# Shaping an antibody against an Icd-like protein

The target is a host cell division inhibitor Icd-like protein from Gammaproteobacteria, or possibly one domain of it.

Target sequence: MREQPPTRHRPTLYLVYATPLADGRTVKDTVAARDEDEAYQKARELYPRDRFAVTVYLQSADDD

Starting antibody Fv: VH: EVQLVESGGGVVQPGGSLRLSCVASGFTFSRSSMNWVRQAPGKGLEWVAFVSKYGYEEYYAESVRGRFTISRDDSKNTVFLQMDSLRPEDTAIYYCAKGLEKPRGGNLMIGIDHWGQGTLVTVSS VL: QSALTQPASVSGSPGQSITISCTGTSSDVGGFESVSWYRQHPGEAPKAIIFDASIRASGISNRFSGSKFGNTASLTISGLQAEDEADYYCAALNLKTYALFGGGTKVTVL

Co-folded model of the target and the binder:
Amino acid sequence: MREQPPTRHRPTLYLVYATPLADGRTVKDTVAARDEDEAYQKARELYPRDRFAVTVYLQSADDD
Amino acid sequence: EVQLVESGGGVVQPGGSLRLSCVASGFTFSRSSMNWVRQAPGKGLEWVAFVSKYGYEEYYAESVRGRFTISRDDSKNTVFLQMDSLRPEDTAIYYCAKGLEKPRGGNLMIGIDHWGQGTLVTVSS
Amino acid sequence: QSALTQPASVSGSPGQSITISCTGTSSDVGGFESVSWYRQHPGEAPKAIIFDASIRASGISNRFSGSKFGNTASLTISGLQAEDEADYYCAALNLKTYALFGGGTKVTVL
């Protein structure tokens, strides 16, 4: 019986938008996470509250 | 159909407090950001406060920071605005407003896609 | 103080086109991610017209179009009708201040 080739699986990616509280442009980034809570925690490790406003969004599967 | 219904407005003396509520329906409330936007009589729109989806983040206009607190109860589809130390310049219609945040291209599309009818807050002695 | 500048009023005759400008400063615009437009008829709540400078909100006629160049966003209403008489607000939106509204433009249909 012939096996199908494995389906390529991308990690679940979250878009990160971080805006400096001081003057500056919004930084765009990506983190791999299992869910939105983990994505937010990873984003906050990179972009601390005392310097950035942050939000995260699940990257759409259509973005493949 | 998206619906936003504000309540809790009224007349209060300077230094007083009010708590506004906004009950939402017609969308997945927990996945949407929510805002309060106010409009003083005869004046333009002024953004007041924001709470992110799931309540991760809260932001305030400088004019209300330290006096107002936005919060949400996702089990009741409700967003609140606790207003303390009220001043005459806080007199306005307060609108509950549903945020729209959507990645588009390499950027984030941000807006307010639905508005309630508002609740009037009058601060006068 | 930073503010988005809109003309106080714009008028036009039925069937004509009008354009409302919305200008920020470079320091304000440098933090802005998205520009949106809202219409408010007298005694009513605002209603979204345009997101992200040019994307029409659901149910909005293609007579409404938007653009942005540099620090200026523009809303154009073609085929002007009596129902377009209202106040129009631009907003610049970002994560830091979330929203900064312009002062509003009263549109009058002659």

The site spans a largely uncharged strand surface (L15, Y17, T19, A53, T55, Y57), a helix bearing E36, D37, Y40 and R44, and nearby loops. The prefixes H: and L: mark the antibody's heavy and light chains, each numbered sequentially, and unprefixed residues belong to the target. Every structure and outcome here comes from computation, not from experiment.

## Mutant 1

Problem: Compared with the starting design, the first running best, do H:Y54F and H:E57F in CDR-H2 improve binding?

Solution: No, predicted binding declines. Originally H:Y54 rests against E36, while H:E57 hydrogen-bonds to Y40 and forms salt bridges with R44 and R49. The mutant cannot be placed reliably. Losing the acid beside those arginines is a plausible cause, though neither replacement is isolated.

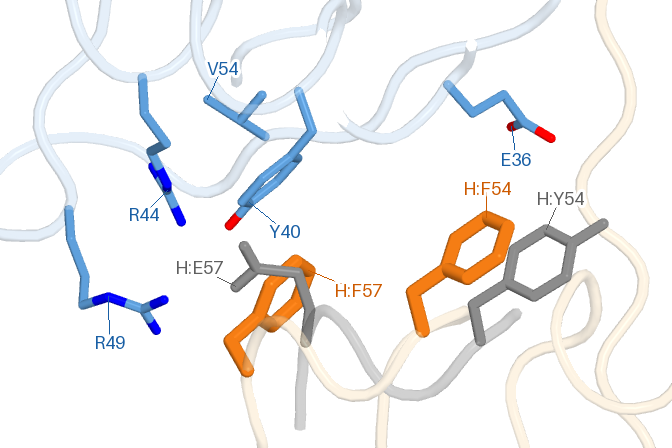
H:Y54F and H:E57F near E36, Y40, R44 and R49, with old side chains gray, new ones orange and target residues blue. Only one of the repeated predictions is pictured each time, with dashes for its possible hydrogen bonds; the description keeps to bonds found in a majority of the models.

## Mutant 2

Problem: Would you expect H:E101M in CDR-H3 and L:K96I in CDR-L3 to destabilise the complex?

Solution: No, the complex is predicted to be stabilised. H:E101 lies against Y57, whereas the methionine hydrogen-bonds to it through its own backbone. L:K96 touches T19 and L21, whereas the isoleucine meets A53. Shedding charges beside an uncharged surface may help, but the credit cannot be divided. This becomes the running best.

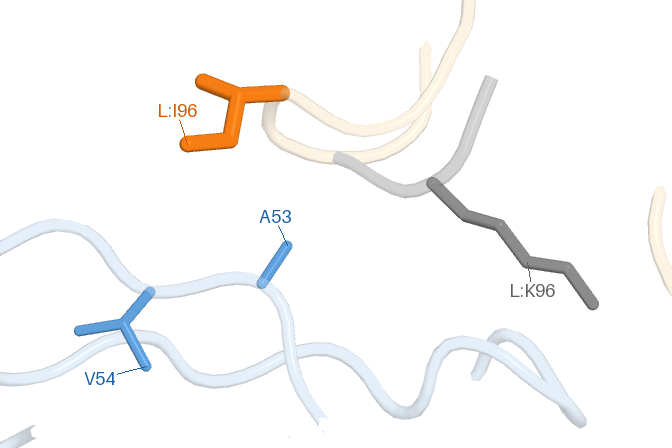
L:K96I near A53 and V54, with the old binder laid onto the new pose.

## Mutant 3

Problem: In which direction does H:P103R, in CDR-H3, move binding?

Solution: Downward: predicted binding deteriorates. The proline nestles against L15, Y17, Y57 and D62 and shares a backbone hydrogen bond with D63. Arginine keeps L15 and Y57 and bonds to the A61 backbone, but loses the rest. A long, charged side chain probably fits this hydrophobic patch poorly.

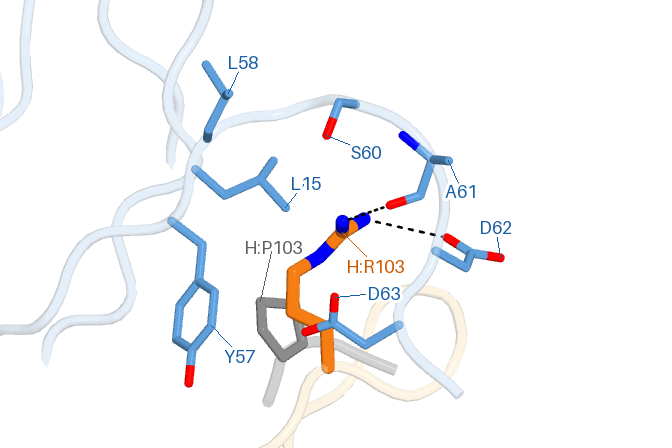
H:P103R with L15, Y57, A61, D62 and D63.

## Mutant 4

Problem: Do H:Y56L and H:Y59I, both in CDR-H2, leave binding intact?

Solution: No, they impair predicted binding. Leucine retains H:Y56's packing on Y40 and adds a backbone bond to R49, but cannot hydrogen-bond to D37. Isoleucine only grazes A53, which H:Y59 rests on. Either loss could be responsible.

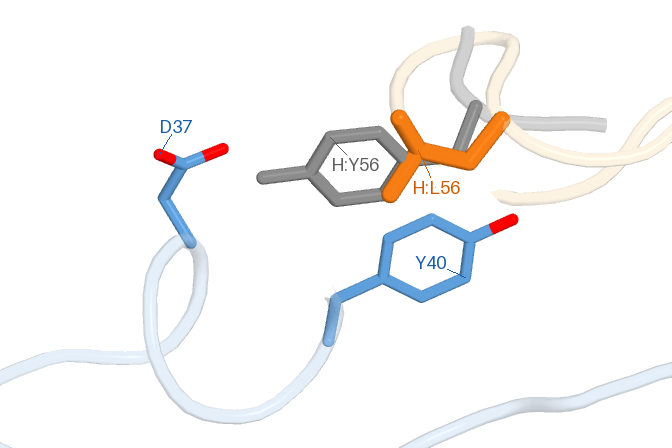
H:Y56L beside D37 and Y40.

## Mutant 5

Problem: Does H:P103V, together with L:D28K in CDR-L1, make a stronger binder, a weaker binder, or no change?

Solution: Essentially no predicted change. Valine gives up D62 and D63 but, unlike arginine, keeps Y17 along with L15 and Y57, suggesting that compact hydrophobic packing matters here. The new lysine reaches D23, where L:D28 has no lasting contact. Neither replacement is kept.

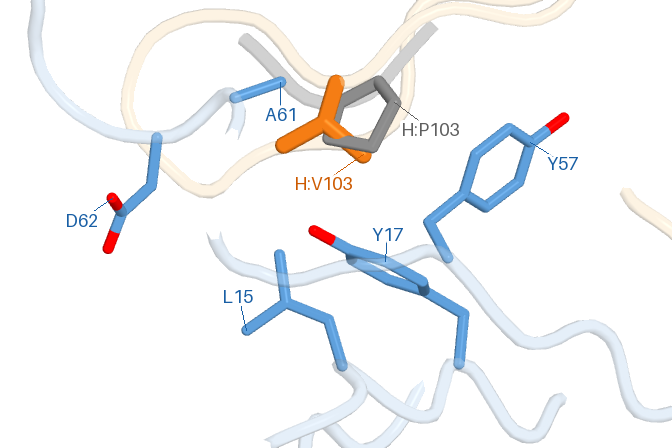
H:P103V among L15, Y17, Y57 and D62.

## Mutant 6

Problem: Is there any binding benefit from L:L95I in CDR-L3?

Solution: No predicted benefit, and no harm. Leucine covers Y17, A18, T19 and T55, while isoleucine holds only Y17 and T19. This surface apparently tolerates either hydrophobic shape. The leucine stays.

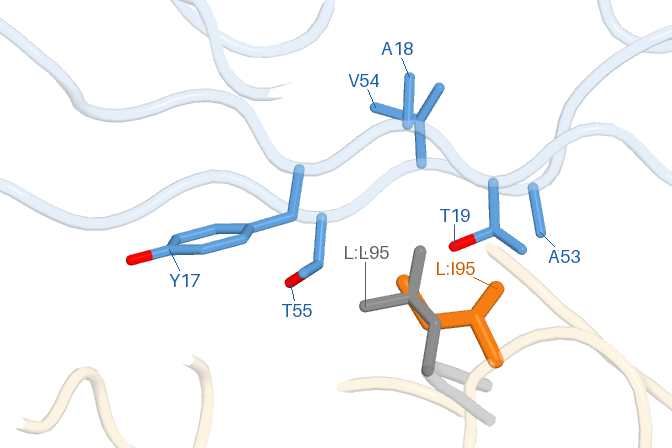
L:L95I with Y17, A18, T19 and T55.

## Mutant 7

Problem: Would you expect H:Y56D, with H:R104F in CDR-H3, to destabilise the complex?

Solution: Yes, the complex is predicted to be destabilised. In the running best, H:Y56 bonds to D37 and the H:R104 backbone bonds to D62. No dependable pose emerges for the mutant. An acid facing D37 and a lost positive charge near the acidic tail (D62 to D64) could both hurt.

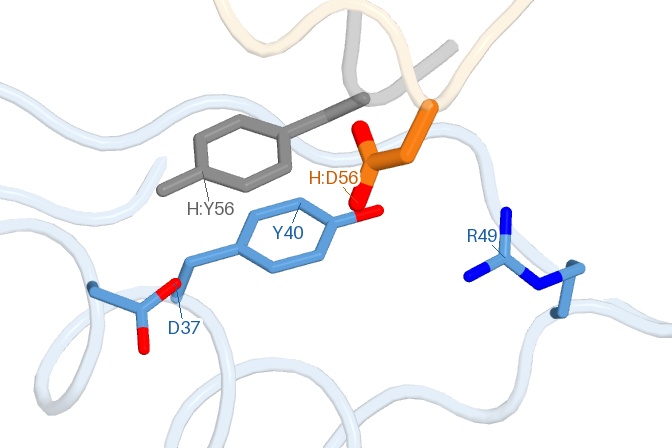
H:Y56D near D37, Y40 and R49, with the mutant laid onto the earlier design's pose.

## Mutant 8

Problem: Which way does binding shift with H:Y56R?

Solution: Upward: predicted binding improves. Arginine preserves the tyrosine's packing on Y40 and trades its hydrogen bond to D37 for salt bridges with E36 and D37. It also rests against E36 and bonds to R49 through its backbone. A long, positive side chain seems to complement this acidic end of the helix. This becomes the running best.

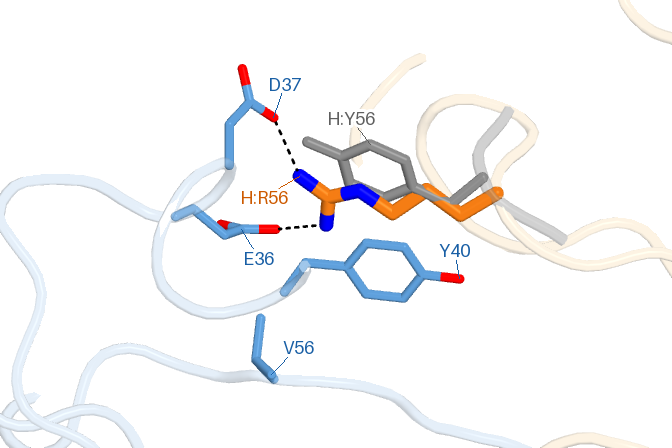
H:Y56R with E36, D37 and Y40.

## Mutant 9

Problem: Does binding survive H:E57L combined with H:G105A in CDR-H3?

Solution: No, predicted binding is severely impaired. Leucine merely brushes R49, forfeiting the glutamate's bonds to Y40, R44 and R49. Alanine loses the glycine's backbone bond to D62, and neighbouring H:P103 and H:G106 also release the tail. With both regions disturbed, the blame cannot be assigned.

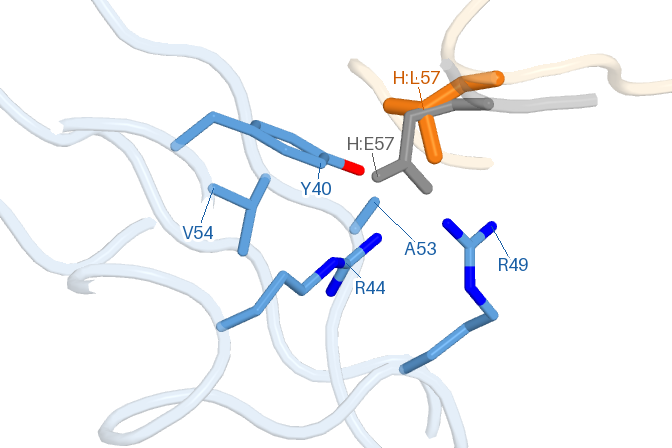
H:E57L near Y40, R44 and R49.

## Mutant 10

Problem: Sort the pairing of H:G106D in CDR-H3 and L:I96L into stronger binder, weaker binder or no change.

Solution: No real change is predicted. Aspartate loses the glycine's backbone bond to D62 and only skims Y17 and K28, while H:P103 lets go of the tail. New bonds from the H:G105 backbone to Y17 and K28 may compensate. Leucine keeps A53 and adds T19. The running best stands.

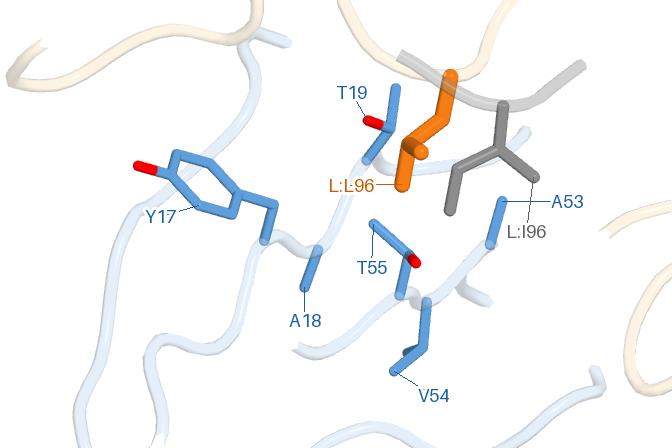
L:I96L near T19 and A53.

## Mutant 11

Problem: Does H:E57P bring any binding benefit?

Solution: None, it is a major predicted liability, and the mutant has no trustworthy pose. Proline cannot reproduce the glutamate's bonds to Y40, R44 and R49, and may also distort the backbone. This lone replacement joins mutants 1 and 9 in suggesting that the acid matters.

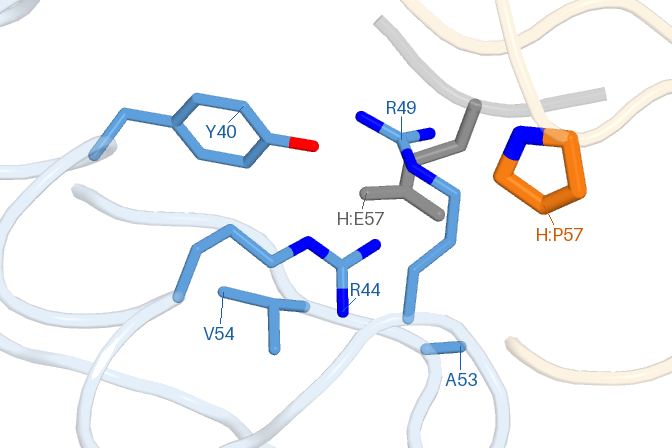
H:E57P near Y40, R44 and R49.

## Mutant 12

Problem: Compared with the running best, does H:G105F improve binding?

Solution: No, predicted binding declines sharply. Phenylalanine finds no stable partner, and the glycine's bond to D62 disappears along with the tail contacts of H:P103 and H:G106, as with alanine. A nonpolar side chain may suit these acidic surroundings poorly. Mutant 10 sheds similar contacts harmlessly, however, so their loss is not a full explanation.

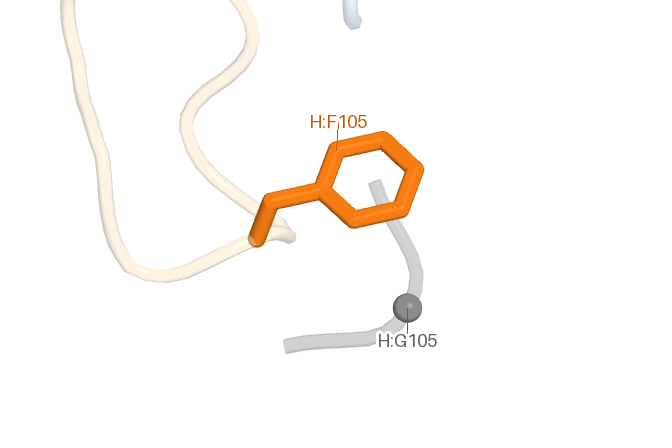
H:G105F with the old binder laid onto the new pose and no target residue close enough to draw.

## Mutant 13

Problem: In which direction do H:R56I and H:Y59E take binding?

Solution: Steeply downward, in the prediction. Isoleucine keeps Y40 and the backbone bond to R49 but forfeits the salt bridges to E36 and D37. Glutamate makes no consistent contact where H:Y59 lies against L21 and A53. Lost charge pairing and lost hydrophobic packing may both contribute.

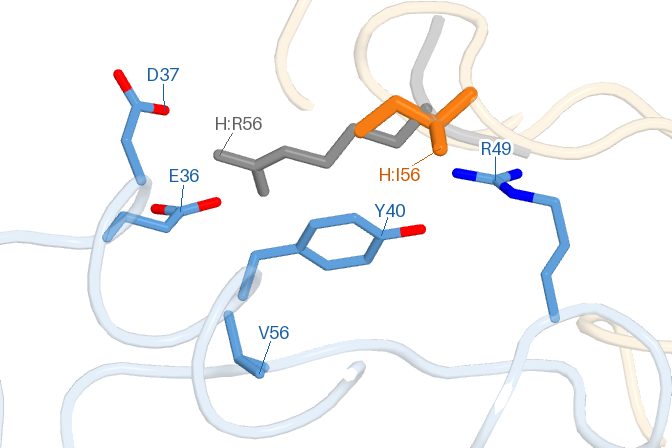
H:R56I with E36, D37, Y40 and R49.

## Mutant 14

Problem: Do H:Y59W and H:G105R leave binding intact?

Solution: Yes, and they are predicted to improve it. Tryptophan covers L21 and A53 as tyrosine does, but with a broader ring. Arginine keeps the backbone bond to D62 and adds packing on D64. So H:105 need not be glycine, and a positive charge may suit the tail where nonpolar groups do not. The pair, credited jointly, gives the new running best.

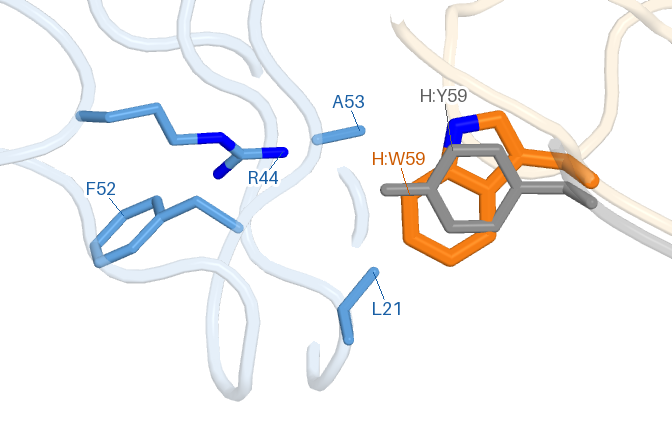
H:Y59W with L21, R44, F52 and A53.

## Mutant 15

Problem: Do H:I110M in CDR-H3 and L:G30N in CDR-L1 give a stronger binder, a weaker binder, or no change?

Solution: No appreciable change is predicted. Neither residue at H:110 engages the target steadily. Where L:G30 only grazes G24, asparagine bonds to its backbone and leans on R25. Such peripheral contacts apparently add little, and neither replacement is kept.

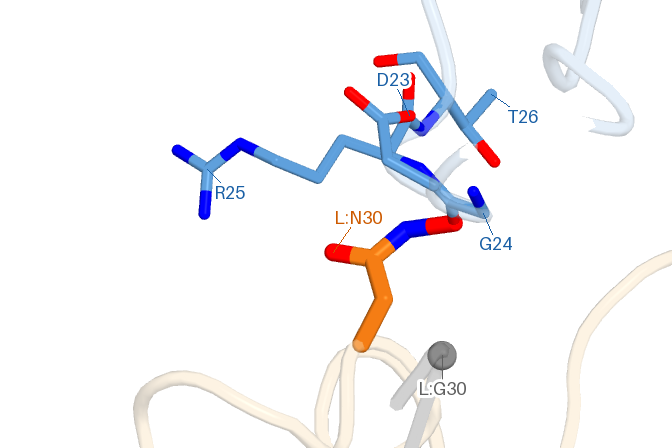
L:G30N beside G24 and R25.

## Mutant 16

Problem: Is there any binding benefit from H:Y54H with H:I110M?

Solution: Neither benefit nor harm is predicted. Histidine turns the tyrosine's faint contact with E36 into a hydrogen bond, and H:110 again stays uninvolved. The bond may be worth little because E36 already pairs with H:K53 and H:R56. The running best stands.

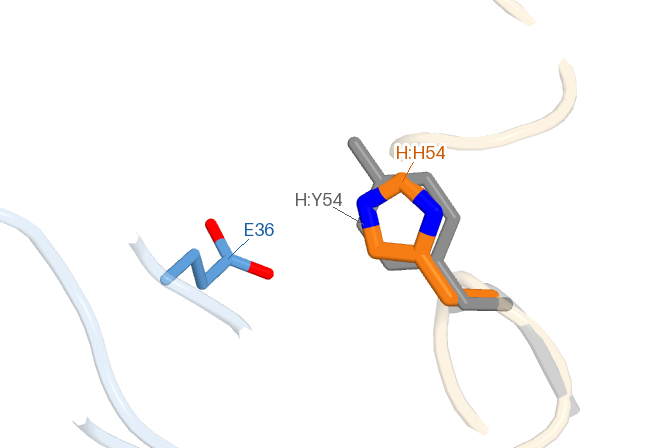
H:Y54H beside E36.

## Mutant 17

Problem: Does L:I96V improve binding over the running best?

Solution: No, predicted binding is on a par. Isoleucine now sits against T19 and L21, and valine does the same, while H:M101 gains packing on Y57. The extra carbon seems dispensable, but the isoleucine stays.

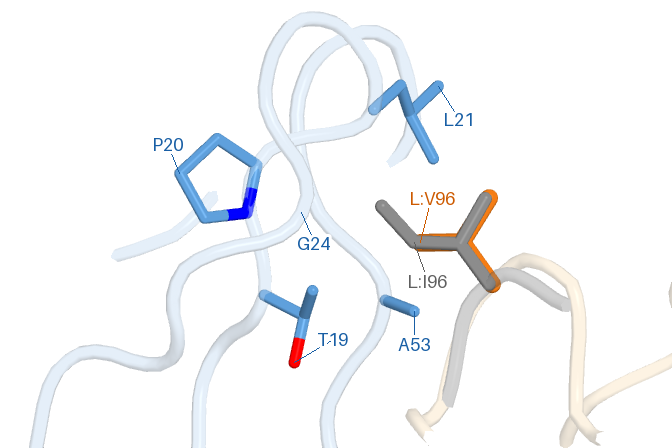
L:I96V with T19, L21 and A53.

## Mutant 18

Problem: Would you expect H:Y54L and H:R105G to destabilise the complex?

Solution: Yes, the complex is predicted to be less stable. Leucine, like tyrosine, scarcely meets E36. Glycine bonds to D62 and D64 through its backbone but lacks the arginine's charge and its packing on D64. This hints that the arginine contributes, although H:Y54L could share the blame.

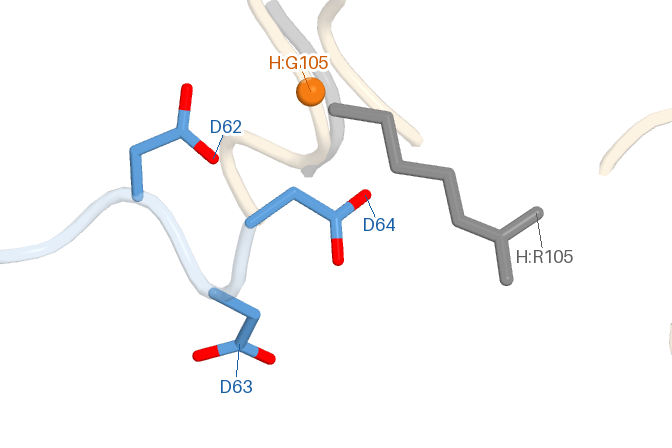
H:R105G near D62, D63 and D64.

## The final design

Mutant 14 is the overall best, carrying H:Y56R, H:Y59W, H:E101M, H:G105R and L:K96I. Its predicted binding is far better than the starting design's, though the modelled interface is only moderately confident.

Final sequence: VH: EVQLVESGGGVVQPGGSLRLSCVASGFTFSRSSMNWVRQAPGKGLEWVAFVSKYGREEWYAESVRGRFTISRDDSKNTVFLQMDSLRPEDTAIYYCAKGLMKPRRGNLMIGIDHWGQGTLVTVSS VL: QSALTQPASVSGSPGQSITISCTGTSSDVGGFESVSWYRQHPGEAPKAIIFDASIRASGISNRFSGSKFGNTASLTISGLQAEDEADYYCAALNLITYALFGGGTKVTVL

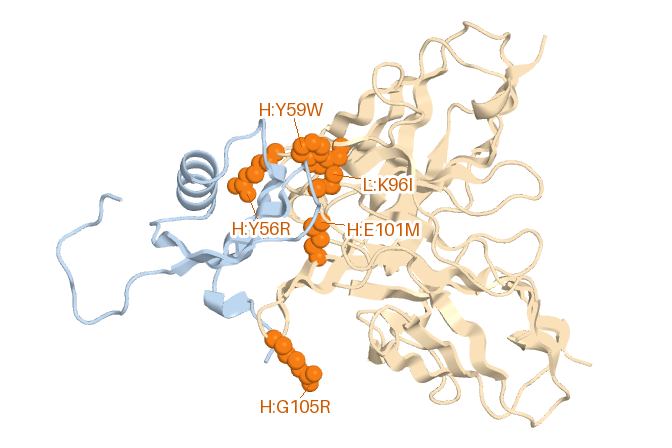
The final complex, with the target pale blue, the binder pale orange and side chains that differ from the start as orange spheres.

## What this target wants

At the helix, the predictions favor complementary charges: arginine at H:56 for E36 and D37, supported by H:K53, and glutamate at H:57 for Y40 and R44.

Across the strands and adjoining L21, they favor hydrophobic packing: a large aromatic at H:59, proline or valine at H:103, and aliphatic side chains at L:95 and L:96, where exact shape matters little. H:M101 and the untested H:L108 also engage this surface.

At the acidic tail, they favor a basic CDR-H3, with H:K102, H:R104 and H:R105 meeting D62 to D64 and backbone hydrogen bonds securing the loop.

The predictions argue against removing the acid at H:57, placing arginine at H:103 or putting a nonpolar side chain at H:105. Less certainly, since the evidence comes from paired replacements, they also disfavor acidic or aliphatic residues at H:56 and H:59.